# Fitting a minibinder to the loops of flavodoxin

This site on bacterial flavodoxin poses a mixed chemical problem. It is built largely from loops, where backbone groups and threonine hydroxyls lie beside aromatic rings and acidic side chains, and a binder must accommodate them all at once. The structures and binding outcomes here are computer predictions, not measurements.

Target sequence: MKGKLFFGTQTGTTEAVAEQIQKELADLVGECRNIYGVKKEELEDADFLVLGGSTWGDGELTDDFQDSLHILEAANLSGKTVALFALGDQYGYGYNFVSAMKIVYDTVKKCGARVIGSGVSRAGFDFEHSESLQDDAFLGLVLDEVNQPEMTEKRIKEWVSTVRQELAQADLTSVG

Starting binder, 68 residues: MRRRRRRLFKKILDFIKKNGYIDPDFRKMSVKERKKFVKKAVKKYKKENPDSTSDEELERIFLHTLAQ

Backbone model:
């Protein structure tokens, strides 16, 4: 399985988080890069993609991710698995807490990907609204480096455990 | 309103980058250390932008942006 992680960051905090995620998935994710400058072929070459960034301001992607969105939109991700992560600011910008993750989710679903690592509990967060909820759970890993940086390591480890389980279950989906 | 707010966010991001406020150790700072760091940056920003919004809102935007 060839795994790659692509991230967007405004000031480097998301990059540092992405490297922590890669470290916890080091056997699966051999590449961790800013999404800016990615080629469609690099996305399509992966079997497993981890994609993530922060929500900036009023529910927007970071500049680098926004500038690269058209490349992601053009990729064929049929037969590929994607897991998502997001950084948000629940107290300062709780009306759009991690809402940019929904943009990425919708994009990769249109590209034909299977999304794993969803169903992440909203427990422990205090926010008003997020576009990134489905059935009252987040579409991916949610982190808050502004208000709860001490929770990041635990949240990553728990989420990675879930992602690994879902990857293993995909190998067992055939009857027999 | 959304356009005006995005312009302020972008202006603050550009200021942070131009004046060297991106610190690789920012994540390791305590809440108290971050608050001091941000207050210093906002003080400089207001000297250059005296008609900007309140200190409290600037501090929120700076802290938010630095955690991106």

The binder's first helix faces the target's Trp56 and Tyr93, while its second reaches the target's Glu145. Its third helix leads into a terminal glutamine lying against the loop that begins at the target's Thr9. Each round alters the best binder so far, called the working design, and is compared with it.

## Round 1: R27W and L63F

Does this variant show enhanced predicted affinity over the working design? No, diminished.

In a binder loop, Arg27 forms a salt bridge with the target's Glu145 and a hydrogen bond with its Gln20. Tryptophan gives these up, hydrogen bonding to the target's Thr13 and resting against its Val146. In the third helix, Phe63 only grazes Val146, where leucine packs against it. Larger rings do not guarantee a closer fit, though either change could be responsible.

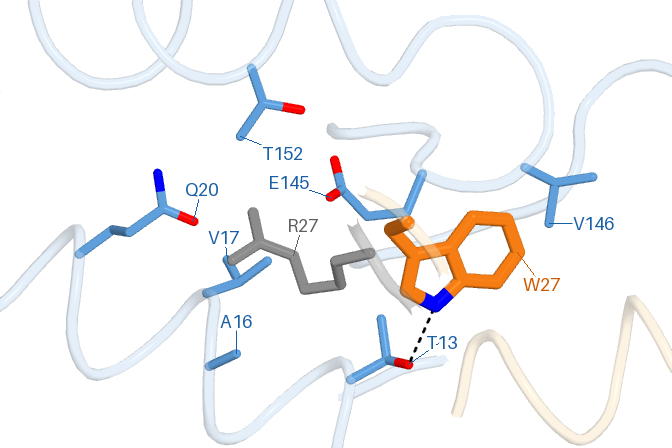
R27W near the target's Thr13, Gln20, Glu145 and Val146, with the old side chain gray, the new one orange and target residues blue. Only one of the repeated predictions is pictured each time, with dashes for its possible hydrogen bonds; a bond that most other predictions lack is treated as absent in the text.

## Round 2: T65H

Up, down or flat: predicted binding after T65H? Down.

This third-helix position keeps its backbone hydrogen bond to the target's Thr11, and histidine adds packing against the target's Trp56. However, the binder's Leu13 and Gln68 both lose their packing with that tryptophan. The rigid ring may disturb its neighbours more than its own contact is worth.

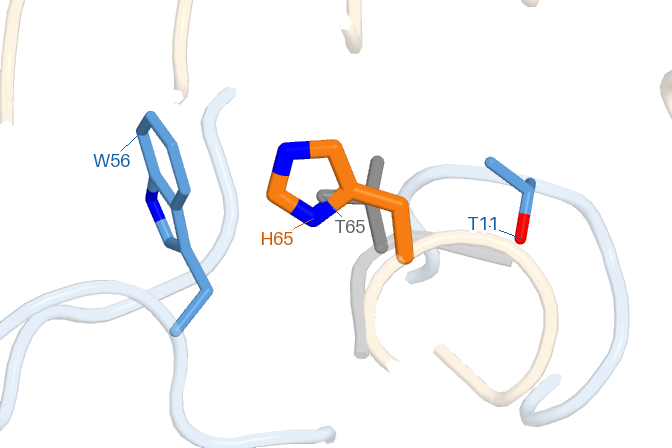
T65H beside the target's Thr11 and Trp56.

## Round 3: R34Y

Is the R34Y variant predicted to bind more strongly or more weakly? Far more weakly.

From the second helix, Arg34 hydrogen bonds to the backbone of the target's Glu145. Tyrosine makes no lasting contact, and the binder's Leu63 comes away from the target's Val146. Arginine's flexible reach and positive charge probably suit this acidic spot better than a stiff, neutral ring.

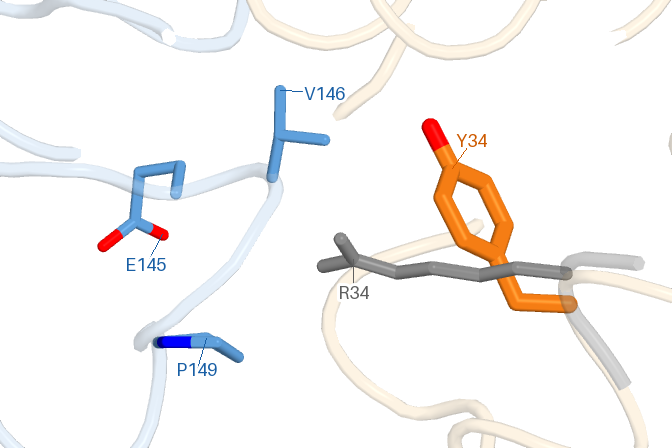
R34Y near the target's Glu145, Val146 and Pro149.

## Round 4: K10R and R27I

Does this pair enhance predicted affinity? Yes, and both changes enter the working design.

In the first helix, Arg10 does what lysine does, packing against the target's Trp56 and pairing with its Asp63. In the loop, Ile27 abandons arginine's polar bonds and packs against the target's Ala16 and Glu145. The binder's Arg34 now forms a salt bridge with Glu145. A compact hydrophobe at 27 may free that acid for Arg34, but neither change is tested alone.

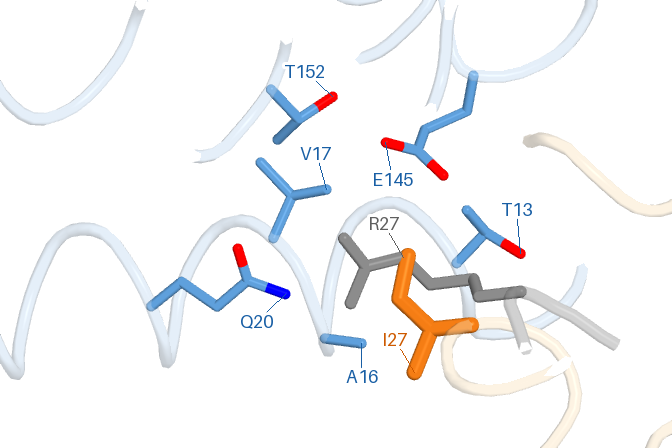
R27I among the target's Thr13, Ala16, Gln20 and Glu145.

## Round 5: R6F

Does computed binding go up, go down or stay flat with R6F? It stays about flat, so Arg6 remains.

This first-helix arginine pairs with the target's Glu60, whereas phenylalanine lies against the target's Gly57 and Asp58. The new packing seems to offset the lost salt bridge, or perhaps neither contributes much.

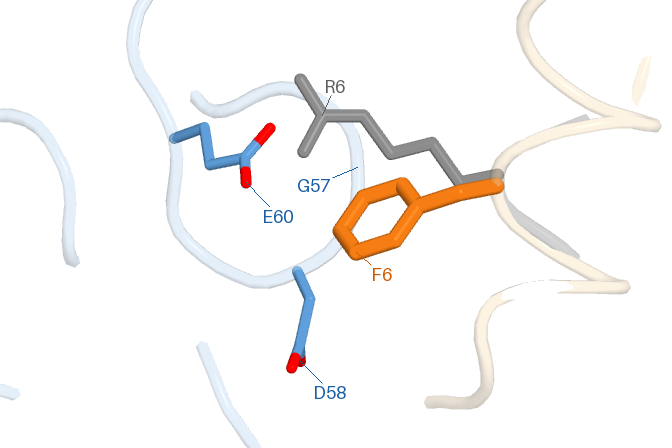
R6F beside the target's Gly57, Asp58 and Glu60.

## Round 6: T65M

Which word fits the T65M variant's predicted binding, stronger or weaker? Neither; it is about equal, and threonine stays.

Like histidine earlier, methionine keeps the backbone bond to the target's Thr11 and reaches its Trp56. This time the neighbouring contacts survive, plausibly because a flexible chain fits around them. In neither round does the added packing bring a net gain.

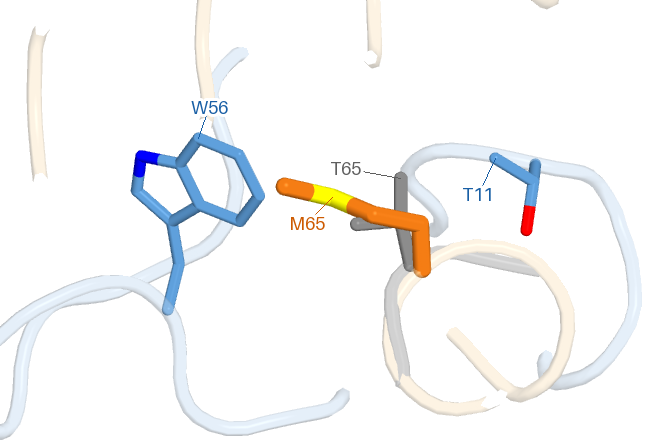
T65M beside the target's Thr11 and Trp56.

## Round 7: R34H

Is affinity predicted to be enhanced by R34H? No, it is diminished.

Histidine preserves the second helix's hydrogen bond to the backbone of the target's Glu145 and packs against its Pro149, but the salt bridge disappears. Since histidine is shorter and mostly uncharged, this suggests that the backbone bond alone cannot replace arginine's pairing with the acid.

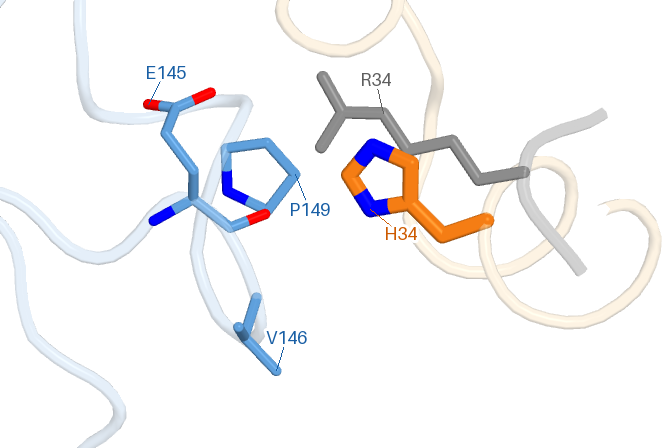
R34H near the target's Glu145, Val146 and Pro149.

## Round 8: F9R

Up, down or flat: modelled binding after F9R? Up, and Arg9 joins the working design.

Phe9, in the binder's first helix, packs against the target's Trp56, Gly57 and Tyr93. Arginine retains all this while adding salt bridges to the target's Asp58 and Glu60 and a hydrogen bond to Tyr93. The binder's His64 also regains a bond to the Gly57 backbone. Arginine likely succeeds because its long chain and flat, charged tip can serve aromatic rings and nearby acids together.

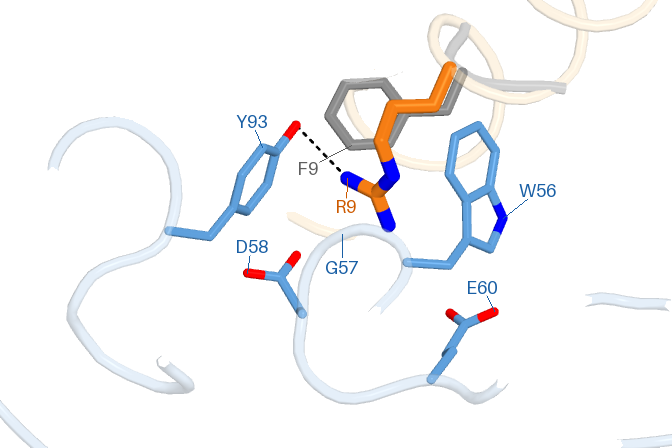
F9R among the target's Trp56, Gly57, Asp58, Glu60 and Tyr93.

## Round 9: I27D

Should the I27D variant's predicted binding be called stronger or weaker? Weaker.

Aspartate in this binder loop still touches the target's Ala16 but loses isoleucine's packing against its Glu145. It offers less hydrophobic surface and brings a negative charge near that acid, and both effects probably hurt.

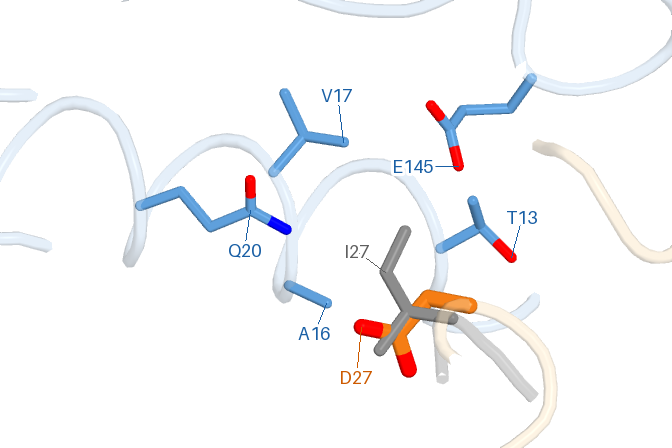
I27D near the target's Ala16, Val17, Gln20 and Glu145.

## Round 10: A67R and Q68K

Do A67R and Q68K enhance computed affinity? No, it is greatly diminished.

At the end of the third helix, Arg67 adds a salt bridge and a hydrogen bond with the target's Glu145. Terminal Lys68 keeps its backbone bonds but loses glutamine's side-chain bond to the target's Ser54 and its packing against Trp56. It bonds instead to the target's backbone at Thr55, Leu87 and Gly88.

The new bonds look attractive, yet enclosing a charge means stripping away its water, and Arg67 may compete with the binder's Arg34. The pair cannot tell us which change is costly.

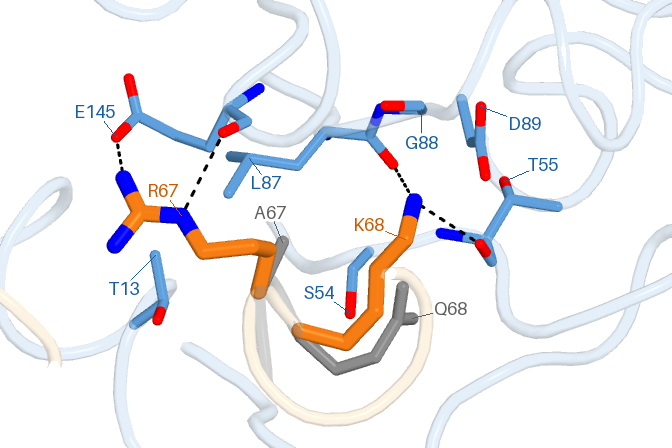
Q68K and A67R with the target's Ser54, Thr55, Leu87, Gly88 and Glu145.

## Round 11: H64W and Q68T

Where does predicted binding go after H64W and Q68T: up, down or nowhere? Far down.

In the third helix, Trp64 still packs against the target's Trp56, Asp89 and Tyr93, but lacks histidine's hydrogen bonds to Asp89 and the Gly57 backbone. At the terminus, the shorter Thr68 loses the side-chain bond to the target's Ser54 and the packing against Trp56. Either set of losses could explain the drop.

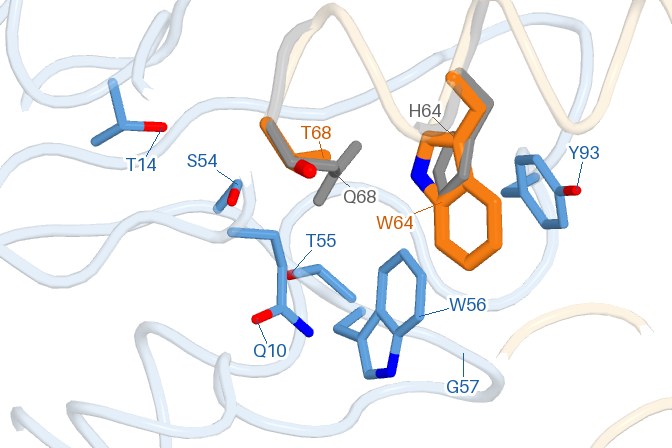
Q68T and H64W near the target's Ser54, Trp56, Gly57 and Tyr93.

## Round 12: Q68E

Stronger or weaker: what is predicted for Q68E? Much weaker.

Glutamate has nearly glutamine's shape but replaces a neutral amide with a negative charge. The binder's terminus loses its hydrogen bonds to the target's Gln10 and Ser54 and its packing against Trp56. Farther off, the binder's Arg9 loses its salt bridge to the target's Asp58. With shape almost constant, charge and the missing hydrogen-bond donor are the likely causes.

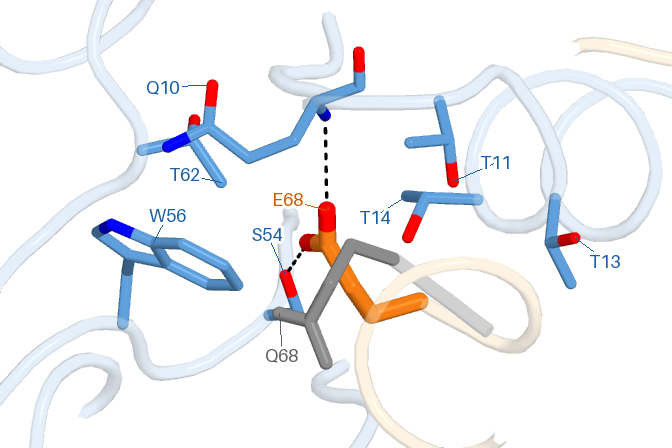
Q68E among the target's Gln10, Thr14, Ser54 and Trp56.

## Round 13: R9H and K17S

Does this variant have enhanced affinity in the model? No, diminished.

Both changes lie in the first helix. His9 keeps contact with the target's Trp56 and Tyr93 but forfeits the salt bridges to its Asp58 and Glu60. Lys17 only brushes the target's Gln10, and serine makes no lasting contact. Losing the charge at 9 is the likelier cause, consistent with round 8, although a serine effect cannot be excluded.

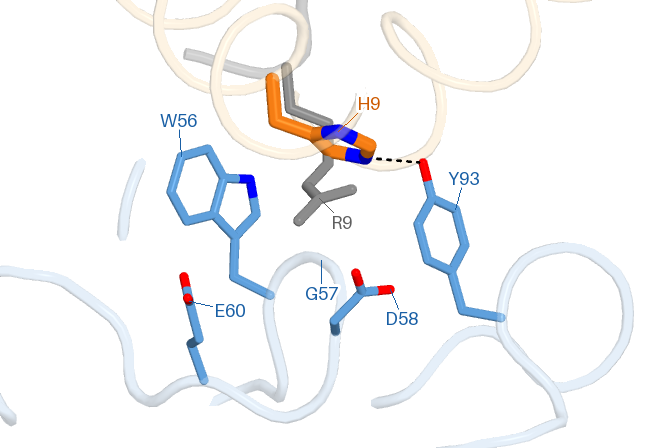
R9H beside the target's Trp56, Asp58, Glu60 and Tyr93.

## Round 14: R34H and Q68N

Up, down or flat: expected binding after R34H and Q68N? Down.

In the second helix, His34 makes only glancing contact with the target's Glu145 and Pro149, losing arginine's salt bridge and hydrogen bond. Terminal Asn68 reproduces glutamine's contacts, including the bond to the target's Ser54. R34H lowers predicted binding by itself in round 7, so it could account for this result. The shorter amide may be tolerated, but it is not tested alone.

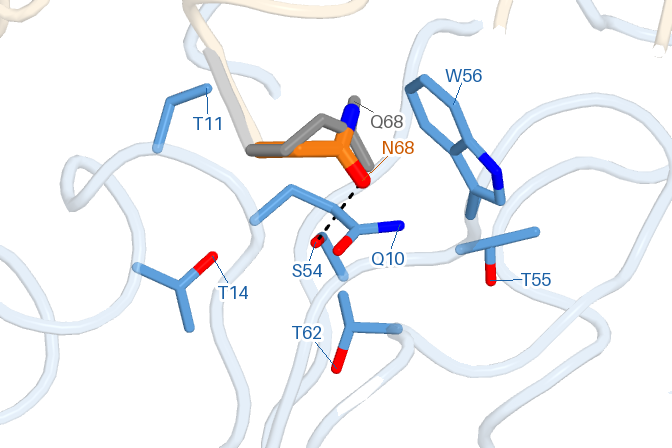
Q68N among the target's Gln10, Thr14, Ser54 and Trp56.

## Round 15: R34D

Is stronger or weaker the word for the R34D variant's predicted binding? Weaker, by a wide margin.

The variant cannot be placed reliably on the target, so its contacts are unknown. The change reverses the charge with which the second helix faces the target's Glu145, making repulsion a plausible explanation.

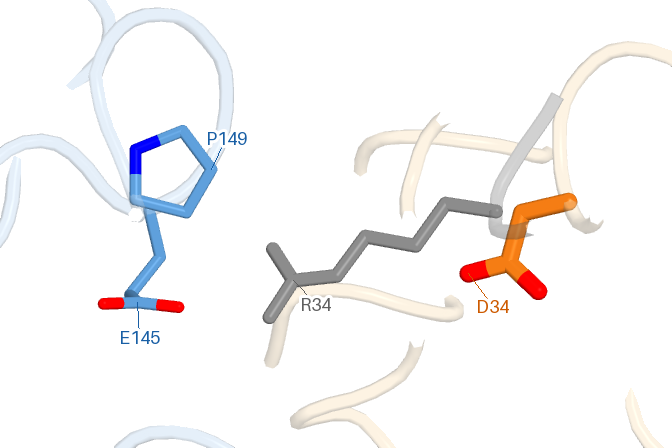
R34D near the target's Glu145 and Pro149, with the variant laid onto the earlier design's pose.

## Round 16: K17A and Q68L

Is predicted affinity enhanced with K17A and Q68L? No, it is comparable, and neither change is kept.

Ala17 gives up the first helix's faint touch on the target's Gln10. Terminal Leu68 loses the side-chain bond to the target's Ser54 but keeps the backbone bonds and packs against the target's Ser54, Trp56 and Leu87. Unless the changes offset each other, the amide is replaceable. A neutral side chain that reaches Trp56 may be what matters.

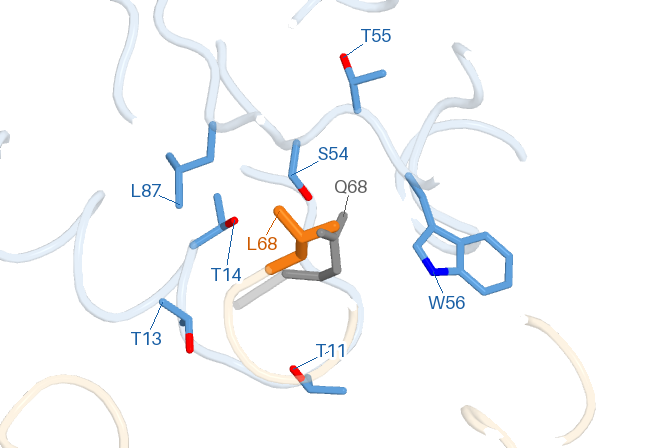
Q68L among the target's Ser54, Thr55, Trp56 and Leu87.

## Round 17: V38A

Does computed binding rise, fall or stay flat after V38A? It stays about flat, and valine is retained.

Neither side chain at this second-helix position makes lasting contact with the target, so little effect is unsurprising. The binder's Leu63 and Gln68 lose some packing, for reasons the contacts do not reveal.

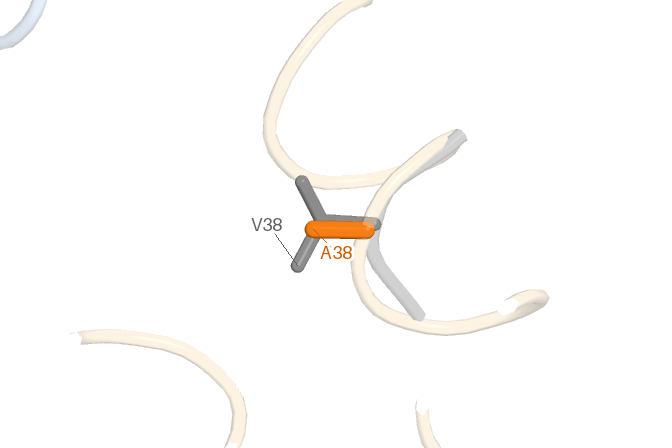
V38A, with no target residue close enough to be drawn.

## Round 18: H64Y

Is the H64Y variant's modelled binding stronger or weaker? Neither; it is about equal, so histidine stays.

Tyrosine preserves this third-helix position's packing against the target's Trp56, Asp89 and Tyr93 and its bond to the Gly57 backbone. It trades the hydrogen bond to Asp89 for one to the target's Thr55 backbone. Either polar ring appears able to pack and bond here.

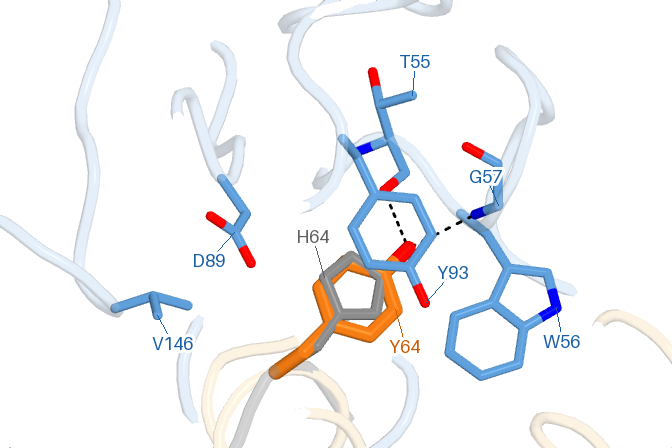
H64Y among the target's Thr55, Trp56, Gly57, Asp89 and Tyr93.

## The resulting design

The best design carries F9R, K10R and R27I. It is predicted to bind far better than the starting binder, and its interface is modelled with confidence.

Final sequence: MRRRRRRLRRKILDFIKKNGYIDPDFIKMSVKERKKFVKKAVKKYKKENPDSTSDEELERIFLHTLAQ

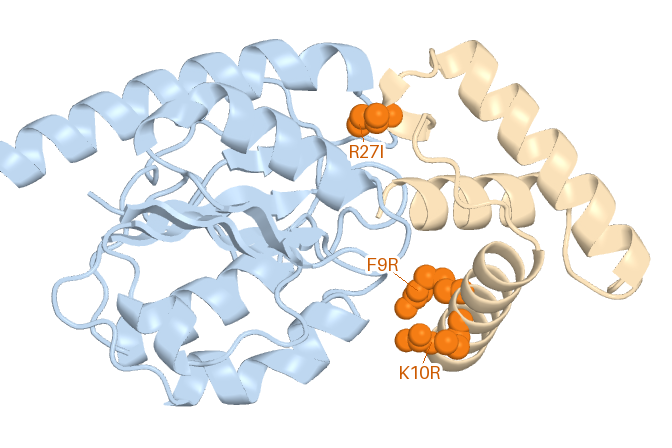
The final complex, with the target pale blue, the binder pale orange and the side chains that differ from the start as orange spheres.

## What this target wants from a binder

The predictions favor arginine at binder position 9, spanning the target's Trp56 and Tyr93 and its acids Asp58 and Glu60. They also favor arginine at 34, facing the target's Glu145, where tyrosine, histidine and aspartate all fare worse. Isoleucine at 27 and arginine at 10 are favored as a pair, supplying packing on the target's Ala16 and a salt bridge to its Asp63.

The binder's last residues hold the loop around the target's Thr11 through backbone hydrogen bonds. Here the predictions favor a polar ring at 64, threonine or methionine at 65, and a neutral side chain at 68 that reaches the target's Trp56, such as glutamine or probably leucine. Binder positions 6 and 38 appear more forgiving.

The predictions argue against acids at 27, 34 and 68, histidine at 65, and the pairing of Arg67 with Lys68. Positive charge seems to help at particular spots on this acidic surface, and an added contact is no assurance of better predicted binding.